Target, a Deinococcus HRDC domain-containing protein: MPPPPSRARAKNTAILDRLRGSPLAASPLLAAEAGPPPNPDAAPQVAEALRELRRELSRESGHSAYVVYPNSALEALAQAQPRTLGALRGVPGLGEKRIAAYGERIVNAVNTALGD

Starting design, a minibinder: SDFDYNFLFSADFDSRNFLMDMAISGLEEAIELGVDKKAAKKLSKEIRKIFKKLGVKTKKQLSKAHKKLKKKAPKEQQKLLSKIFADLMKLLP

In silico complex, binder last:
Amino acid sequence: MPPPPSRARAKNTAILDRLRGSPLAASPLLAAEAGPPPNPDAAPQVAEALRELRRELSRESGHSAYVVYPNSALEALAQAQPRTLGALRGVPGLGEKRIAAYGERIVNAVNTALGD
Amino acid sequence: SDFDYNFLFSADFDSRNFLMDMAISGLEEAIELGVDKKAAKKLSKEIRKIFKKLGVKTKKQLSKAHKKLKKKAPKEQQKLLSKIFADLMKLLP
């Protein structure tokens, strides 16, 4: 069910140009949900967790790992260390379909790798 | 199902790099499976050059990029390249 344009946050494809640089990225609420700044020392641990998750998603979907998310997106996730779905939307390389399909698992893997 | 155009609308991501990044990631995955690392890195640099030069976005441009890269790839890597490009073709209308 696509959301109507007037209710839409960045969930539906029909309004993507109007959403991609707009309320979610600039929202003070989403910035607060991002939590503390990323820890560069933890990036390798987060990257390894995301490699393992990608293997698991690849097996489940039947898609090659690089179709699940390419290494550039994996590295961006490891650097950004998004702890919430809202923070995940700010990471380059992930579109709404991947976020809807894998987003909670990505956030959980990041939080687990960071010790939470 | 659909081409993941939401993937292309990330704030800092140039949509022209989407297919290029996937192709490079496919070669990096092959390194983990035992393909010659030095040759794969050299081919990754060629992928960057050709994808940026052609501005690869369509099946026609992707096919043209594949042909140019096949000429530059050692025969041992041409099968790998064809597999990667077949996967990418499925993502385009």
């Amino acid at each position: 069910m696509p959301p109507p344009p007037s209710r839409a946050r960045a969930k539906n494809t029909a309004i993507l140009d109007r959403l991609r640089g707009s309320p979610l990225a600039a929202s003070p609420l989403l910035a607060a949900e991002a939590g503390p700044p990323p820890n560069p020392d933890a990036a390798p641990q987060v990257a390894e967790a995301l490699r393992e998750l990608r293997r698991e998603l690849s097996r489940e979907s039947g898609h090659s790992a690089y179709v699940v998310y390419p290494n550039s997106a994996l590295e961006a996730l490891a650097q950004a260390q998004p702890r919430t779905l809202g923070a995940l939307r700010g990471v380059p390389g992930l579109g709404e379909k991947r976020i809807a399909a894998y987003g909670e698992r990505i956030v959980n893997a990041v939080n687990t790798a960071l010790g939470d | 199902s659909d081409f993941d155009y939401n993937f292309l609308f990330s704030a800092d991501f140039d949509s022209r790099n989407f297919l290029m990044d996937m192709a490079i990631s496919g070669l990096e995955e092959a390194i983990e499976l035992g393909v010659d690392k030095k040759a794969a890195k050299k081919l990754s640099k060629e992928i960057r050059k050709i994808f940026k030069k052609l501005g690869v976005k369509t099946k026609k441009q992707l096919s043209k990029a594949h042909k140019k890269l096949k000429k530059k790839a050692p025969k041992e890597q041409q099968k790998l390249l064809s597999k990667i490009f077949a996967d990418l073709m499925k993502l385009l209308p």

All structures and effects on binding came from computed models of the complex, and none was measured.

## Mutant 1

Looked at Y to W at position 5, A to Q at position 11 and S to N at position 25. Predicted call: reduced binding. Binder positions 5 and 11 lay in a loop, and 25 in helix 1. Neither the start nor the mutant could be placed reliably on the target, so contacts offered no explanation. The start remained the best design so far.

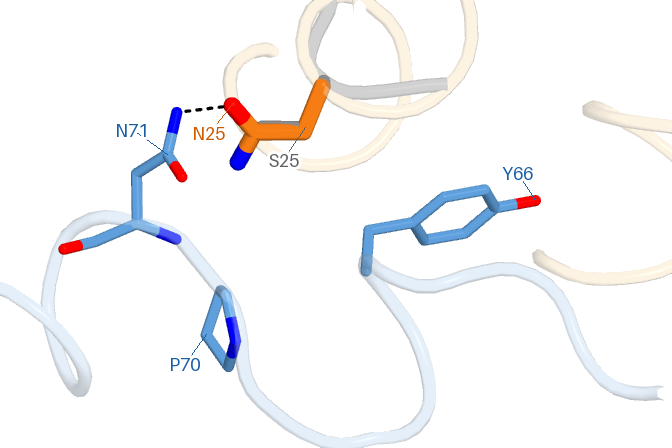
S to N at position 25 near target Y66, P70 and N71, with the old binder laid onto the new pose (old side chain gray, new orange, target blue). These views use one predicted model apiece and draw its polar contacts as dashes; the text counts only contacts that most of the models share.

## Mutant 2

The mutant with Q to L at position 77 and L to I at position 80 was assessed next, and its predicted binding was stronger than that of the best design so far. Neither new side chain, both in binder helix 4, touched the target consistently. An effect on the binder's own packing was possible, but the contacts did not show it. Both mutations were carried forward.

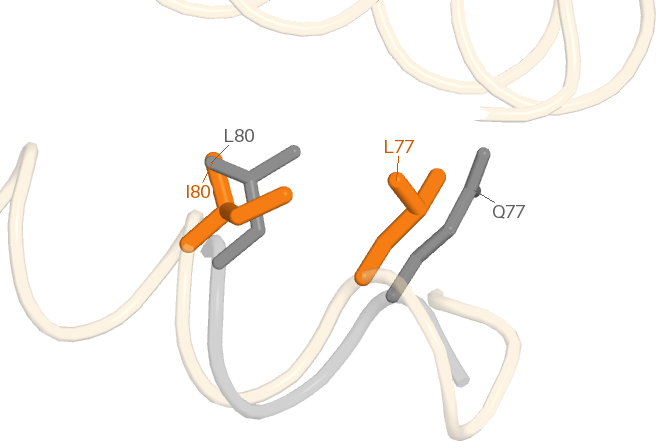
Q to L at position 77 and L to I at position 80, with no target residue close enough to draw.

## Mutant 3

Bearing D to M at position 21, the binder was predicted to bind far less strongly. In helix 1, D21 had rested against target P70 and S72 and hydrogen-bonded to S72. Methionine is longer and lacks the carboxylate that accepts such a bond, which may be why the mutant found no dependable placement. D21 stayed.

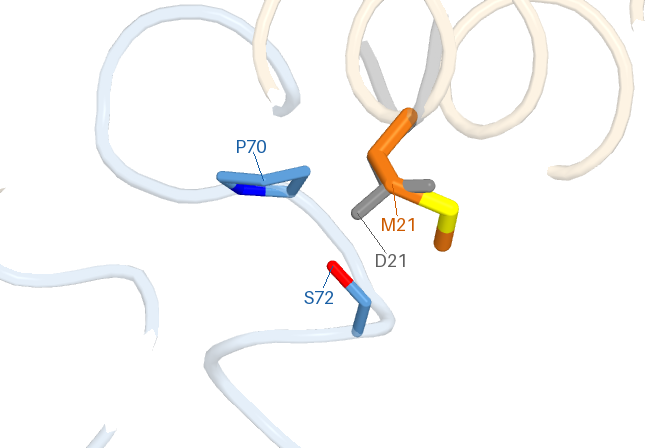
D to M at position 21, laid onto the earlier pose beside target P70 and S72.

## Mutant 4

Once A to S at position 11, F to H at position 13 and R to Q at position 16 were introduced, the modelled binder held the target more tightly. These positions, 11 in the loop and the others in helix 1, made no lasting target contact before or after. The binder shifted, however, and its F7 came to lie against target R98. That contact may have helped, though no single mutation could be credited. All three were kept.

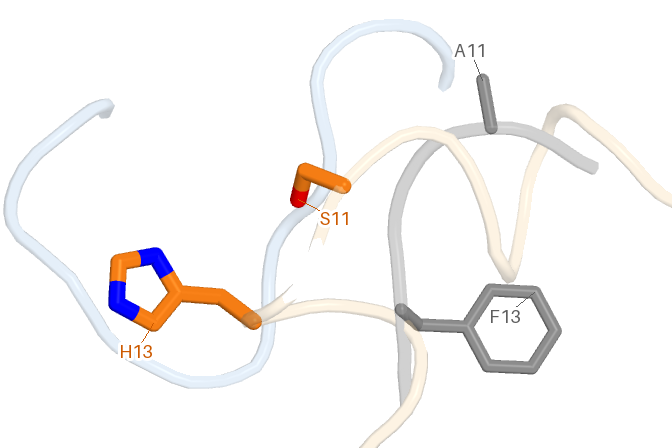
F to H at position 13 and A to S at position 11, with the old binder laid onto the new pose and no target residue nearby.

## Mutant 5

Looked at F to R at position 3, M to G at position 22 and E to W at position 29. Predicted call: greatly reduced binding. The binder's loop residue F3 had packed against target H63 and V67. In helix 1, M22 had covered target Y66 and P70, while E29 only grazed A65 and Y66. The mutant's placement was uncertain. Lost hydrophobic packing was a plausible cause, and glycine can also loosen a helix. None was kept.

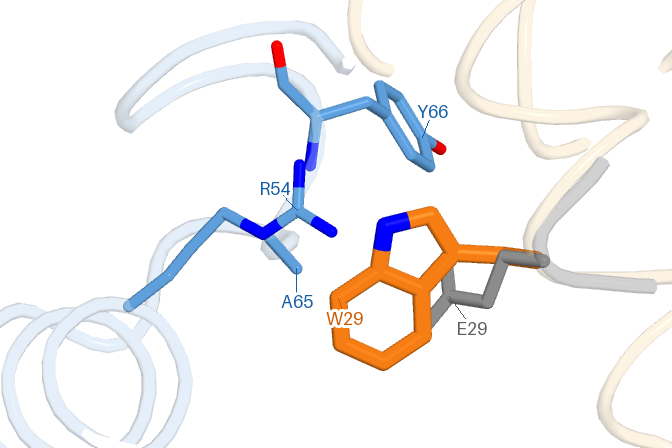
E to W at position 29, laid onto the earlier pose near target R54, A65 and Y66.

## Mutant 6

For G to L at position 26, predicted binding was much weaker than that of the best design so far. G26, in binder helix 1, had just brushed target Y66, and with leucine no reliable complex emerged. Glycine has no side chain, so it probably allowed a close approach that leucine obstructed. G26 stayed.

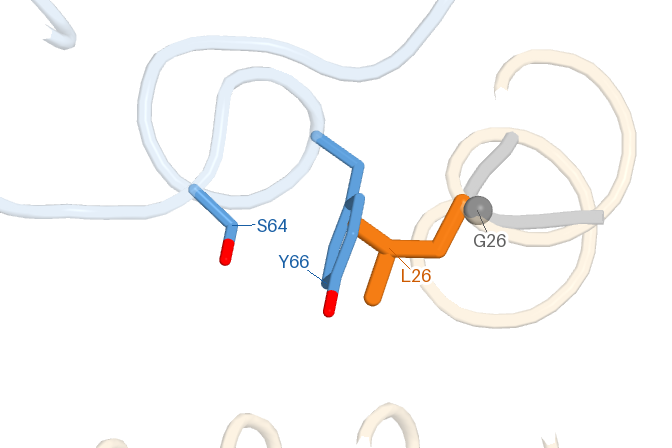
G to L at position 26, laid onto the earlier pose near target S64 and Y66.

## Mutant 7

Bearing S to Y at position 10, the binder was predicted to bind with about the same strength. The loop serine had skimmed target G95 and E96, and tyrosine made no persistent contact. This position seemed peripheral. The mutation was not carried forward.

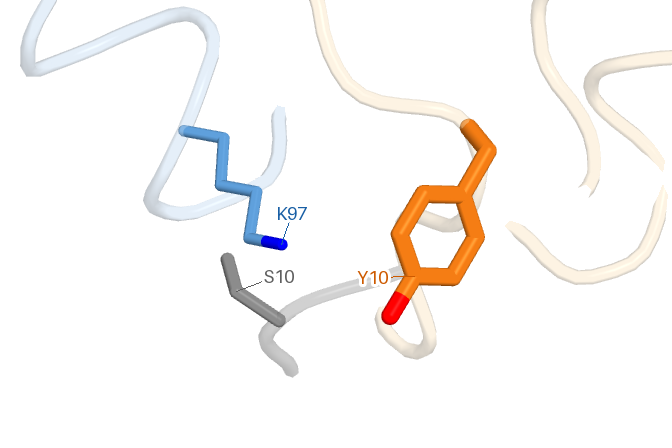
S to Y at position 10 near target K97, with the old binder laid onto the new pose.

## Mutant 8

With K to R at position 83 and D to N at position 87, the modelled binder held the target far more loosely. Both helix 4 residues had hydrogen-bonded to target S64, and D87 had also bonded to and packed against Y66. R83 merely grazed Y66, and N87 retained only the hydrogen bond to Y66. Even these conservative mutations thus lost the hold on S64, suggesting a need for precise polar geometry, though their effects could not be separated. Both were dropped.

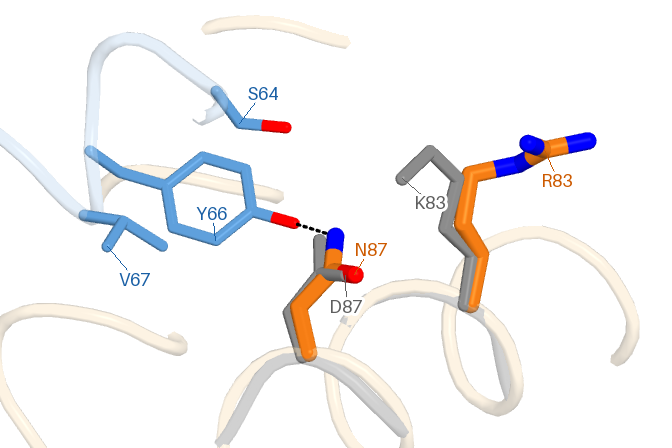
D to N at position 87 and K to R at position 83 near target S64, Y66 and V67, with the old binder laid onto the new pose.

## Mutant 9

Looked at F to I at position 3, L to I at position 8 and E to P at position 28. Predicted call: sharply reduced binding. In the binder's loop, F3 had lain against target H63 and V67, while L8 had no regular partner. E28 had hydrogen-bonded to target N71 from helix 1. Proline cannot replace that bond and tends to disrupt helices, one possible reason the mutant could not be placed reliably. All were discarded.

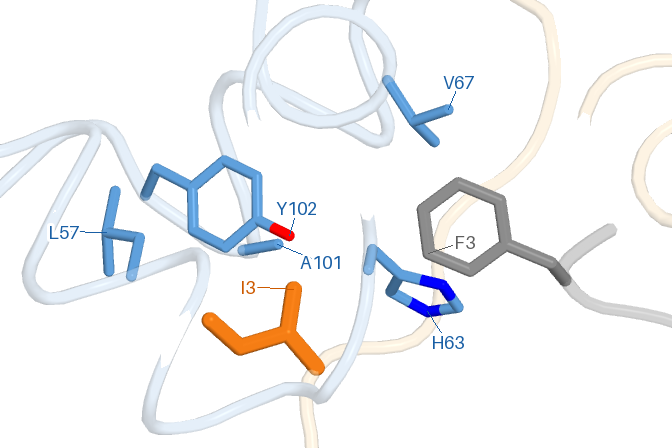
F to I at position 3, laid onto the earlier pose among target L57, H63, V67, A101 and Y102.

## Mutant 10

D to M at position 21 was assessed again, now on the design from mutant 4, and predicted binding was far weaker. Binder D21 had still packed against target P70 and hydrogen-bonded to S72. Methionine again left the placement uncertain, supporting a role for that bond. D21 was retained.

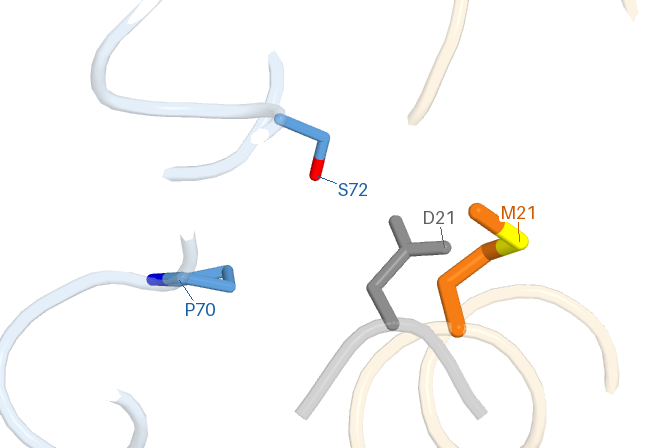
D to M at position 21 beside target P70 and S72.

## Mutant 11

Bearing K to Y at position 83, the binder was expected to bind much less strongly. The helix 4 lysine had hydrogen-bonded to target S64, and the mutant had no trustworthy pose. A slender, flexible amine may reach S64 in a way that neither a rigid ring nor the broader arginine of mutant 8 could. K83 stayed.

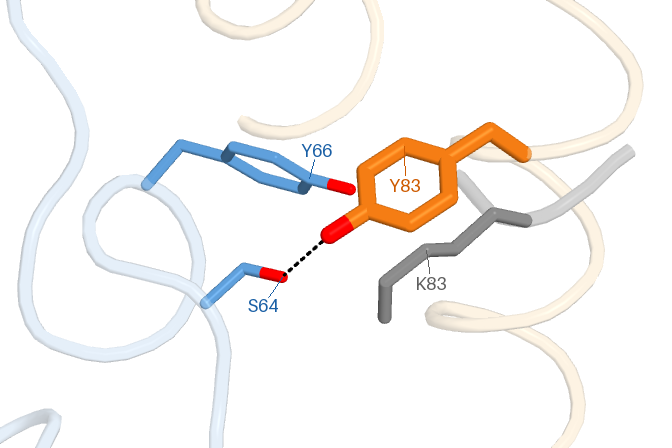
K to Y at position 83 near target S64 and Y66.

## Mutant 12

Once S to P at position 25, G to D at position 26 and L to V at position 91 were made, the modelled binder held on far more loosely. In helix 1, S25 had nestled against target P70 and N71 and hydrogen-bonded to the N71 backbone, while G26 brushed Y66. L91, in helix 4, had packed against target V67. No dependable pose remained. Proline removed a hydroxyl, aspartate added bulk and charge, and valine shortened a hydrophobic side chain, so any could have contributed. None was kept.

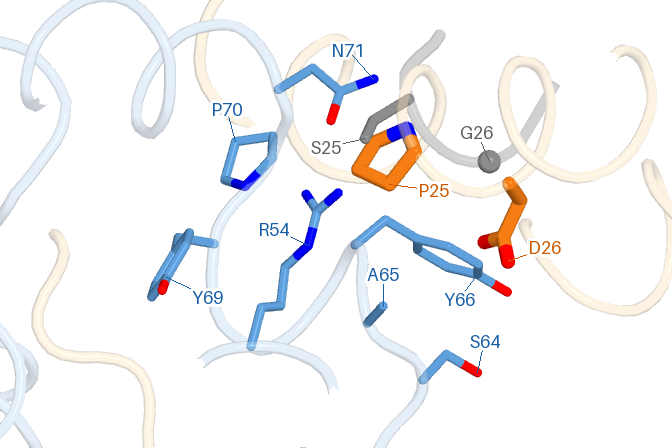
S to P at position 25 and G to D at position 26, laid onto the earlier pose near target S64, Y66, P70 and N71.

## Mutant 13

Looked at F to N at position 3, F to I at position 7 and K to Y at position 83. Predicted call: greatly reduced binding. Binder F3 had contacted target H63 and V67, F7 had rested on K97 and R98, and K83 had bonded to S64. The mutant's placement was unreliable. Since Y83 had done similar damage alone, this said little about the loop rings. All were dropped.

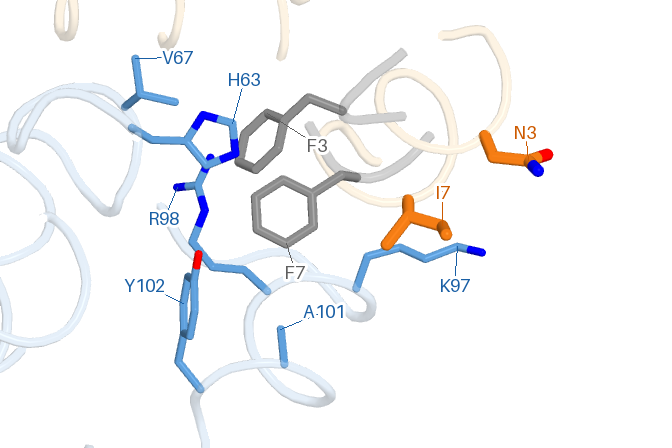
F to I at position 7 and F to N at position 3, laid onto the earlier pose near target H63, V67, K97 and R98.

## Mutant 14

For F to E at position 3, F to M at position 7 and D to K at position 21, predicted binding was far weaker than that of the best design so far. The binder lost the loop rings that had met target H63, V67, K97 and R98, and no reliable pose was found. Lysine, like methionine, could not accept a hydrogen bond from target S72 as D21 presumably had, though its share of the loss was unknown. None was kept.

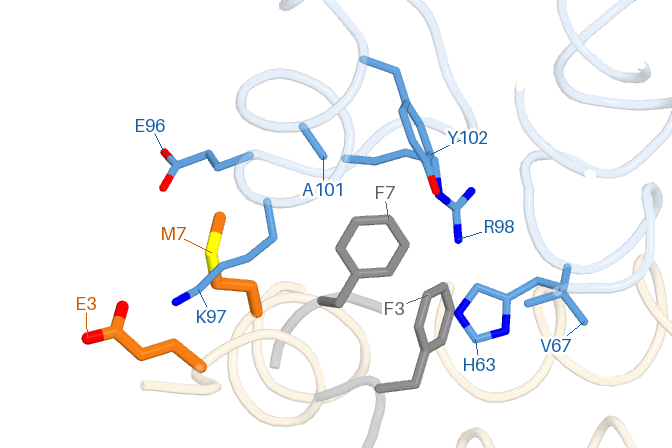
F to M at position 7 and F to E at position 3, laid onto the earlier pose near target H63, V67, K97 and R98.

## Mutant 15

Bearing F to W at position 3 and G to W at position 26, the binder was predicted to bind far less strongly. Position 3, previously against target H63 and V67, stayed aromatic, yet the placement became uncertain. Crowding of target Y66 by W26 would fit the leucine result, although W3 could also have contributed. Both were discarded.

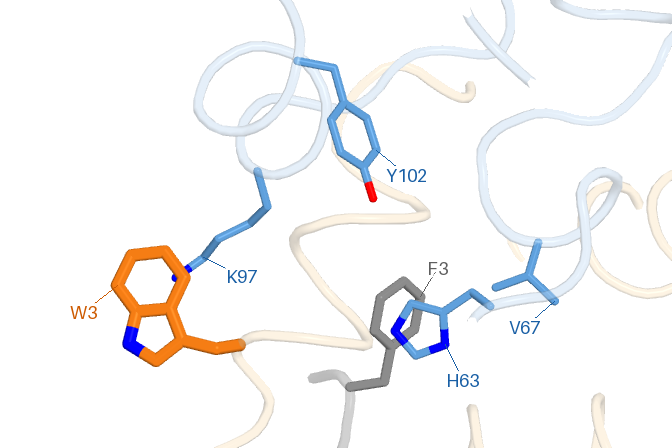
F to W at position 3, laid onto the earlier pose near target H63, V67, K97 and Y102.

## Mutant 16

Once F to D at position 18 was introduced, the modelled binder held the target far more tightly. In helix 1, F18 had packed against target G93, whereas D18 formed a salt bridge with target R98. The binder shifted, and its M22 gained contact with target V67. Pairing with the arginine's positive charge apparently suited this spot better than an aromatic ring. The mutation was kept.

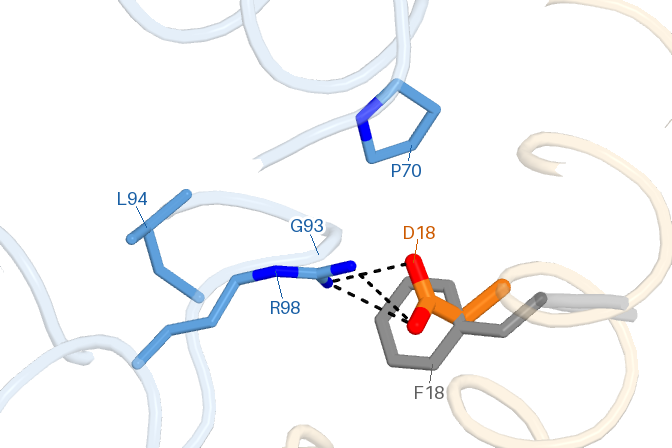
F to D at position 18 near target P70, G93, L94 and R98.

## What the predictions favored

The best design overall combined mutants 2, 4 and 16. It had a confidently modelled interface and far stronger predicted binding than the start.

Final design: SDFDYNFLFSSDHDSQNDLMDMAISGLEEAIELGVDKKAAKKLSKEIRKIFKKLGVKTKKQLSKAHKKLKKKAPKELQKILSKIFADLMKLLP

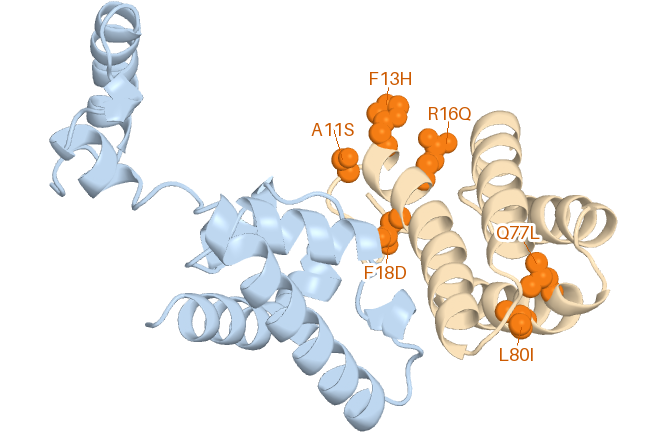
The final complex, with the target pale blue, the binder pale orange and side chains differing from the start as orange spheres.

The predictions favored a hydrophobic core, with binder M22 on target Y66, V67 and P70, I84 on Y66, and L91 on V67. Around it, they favored closely fitted polar groups: binder D18 paired with target R98, D21 bonded to S72, S25 to the N71 backbone, E28 to N71, K83 to S64, and D87 to S64 and Y66. In the binder's loop, F7 rested on target K97.

Single mutations gave the clearest support for aspartate at binder positions 18 and 21, glycine at 26 and lysine at 83. The other preferences rested on contacts or combined mutations. F3, in particular, was never changed alone and was not among the final contacts. The predictions argued against bulk at position 26, replacing the polar partners of target S64 and S72, and, less certainly, proline within helix 1.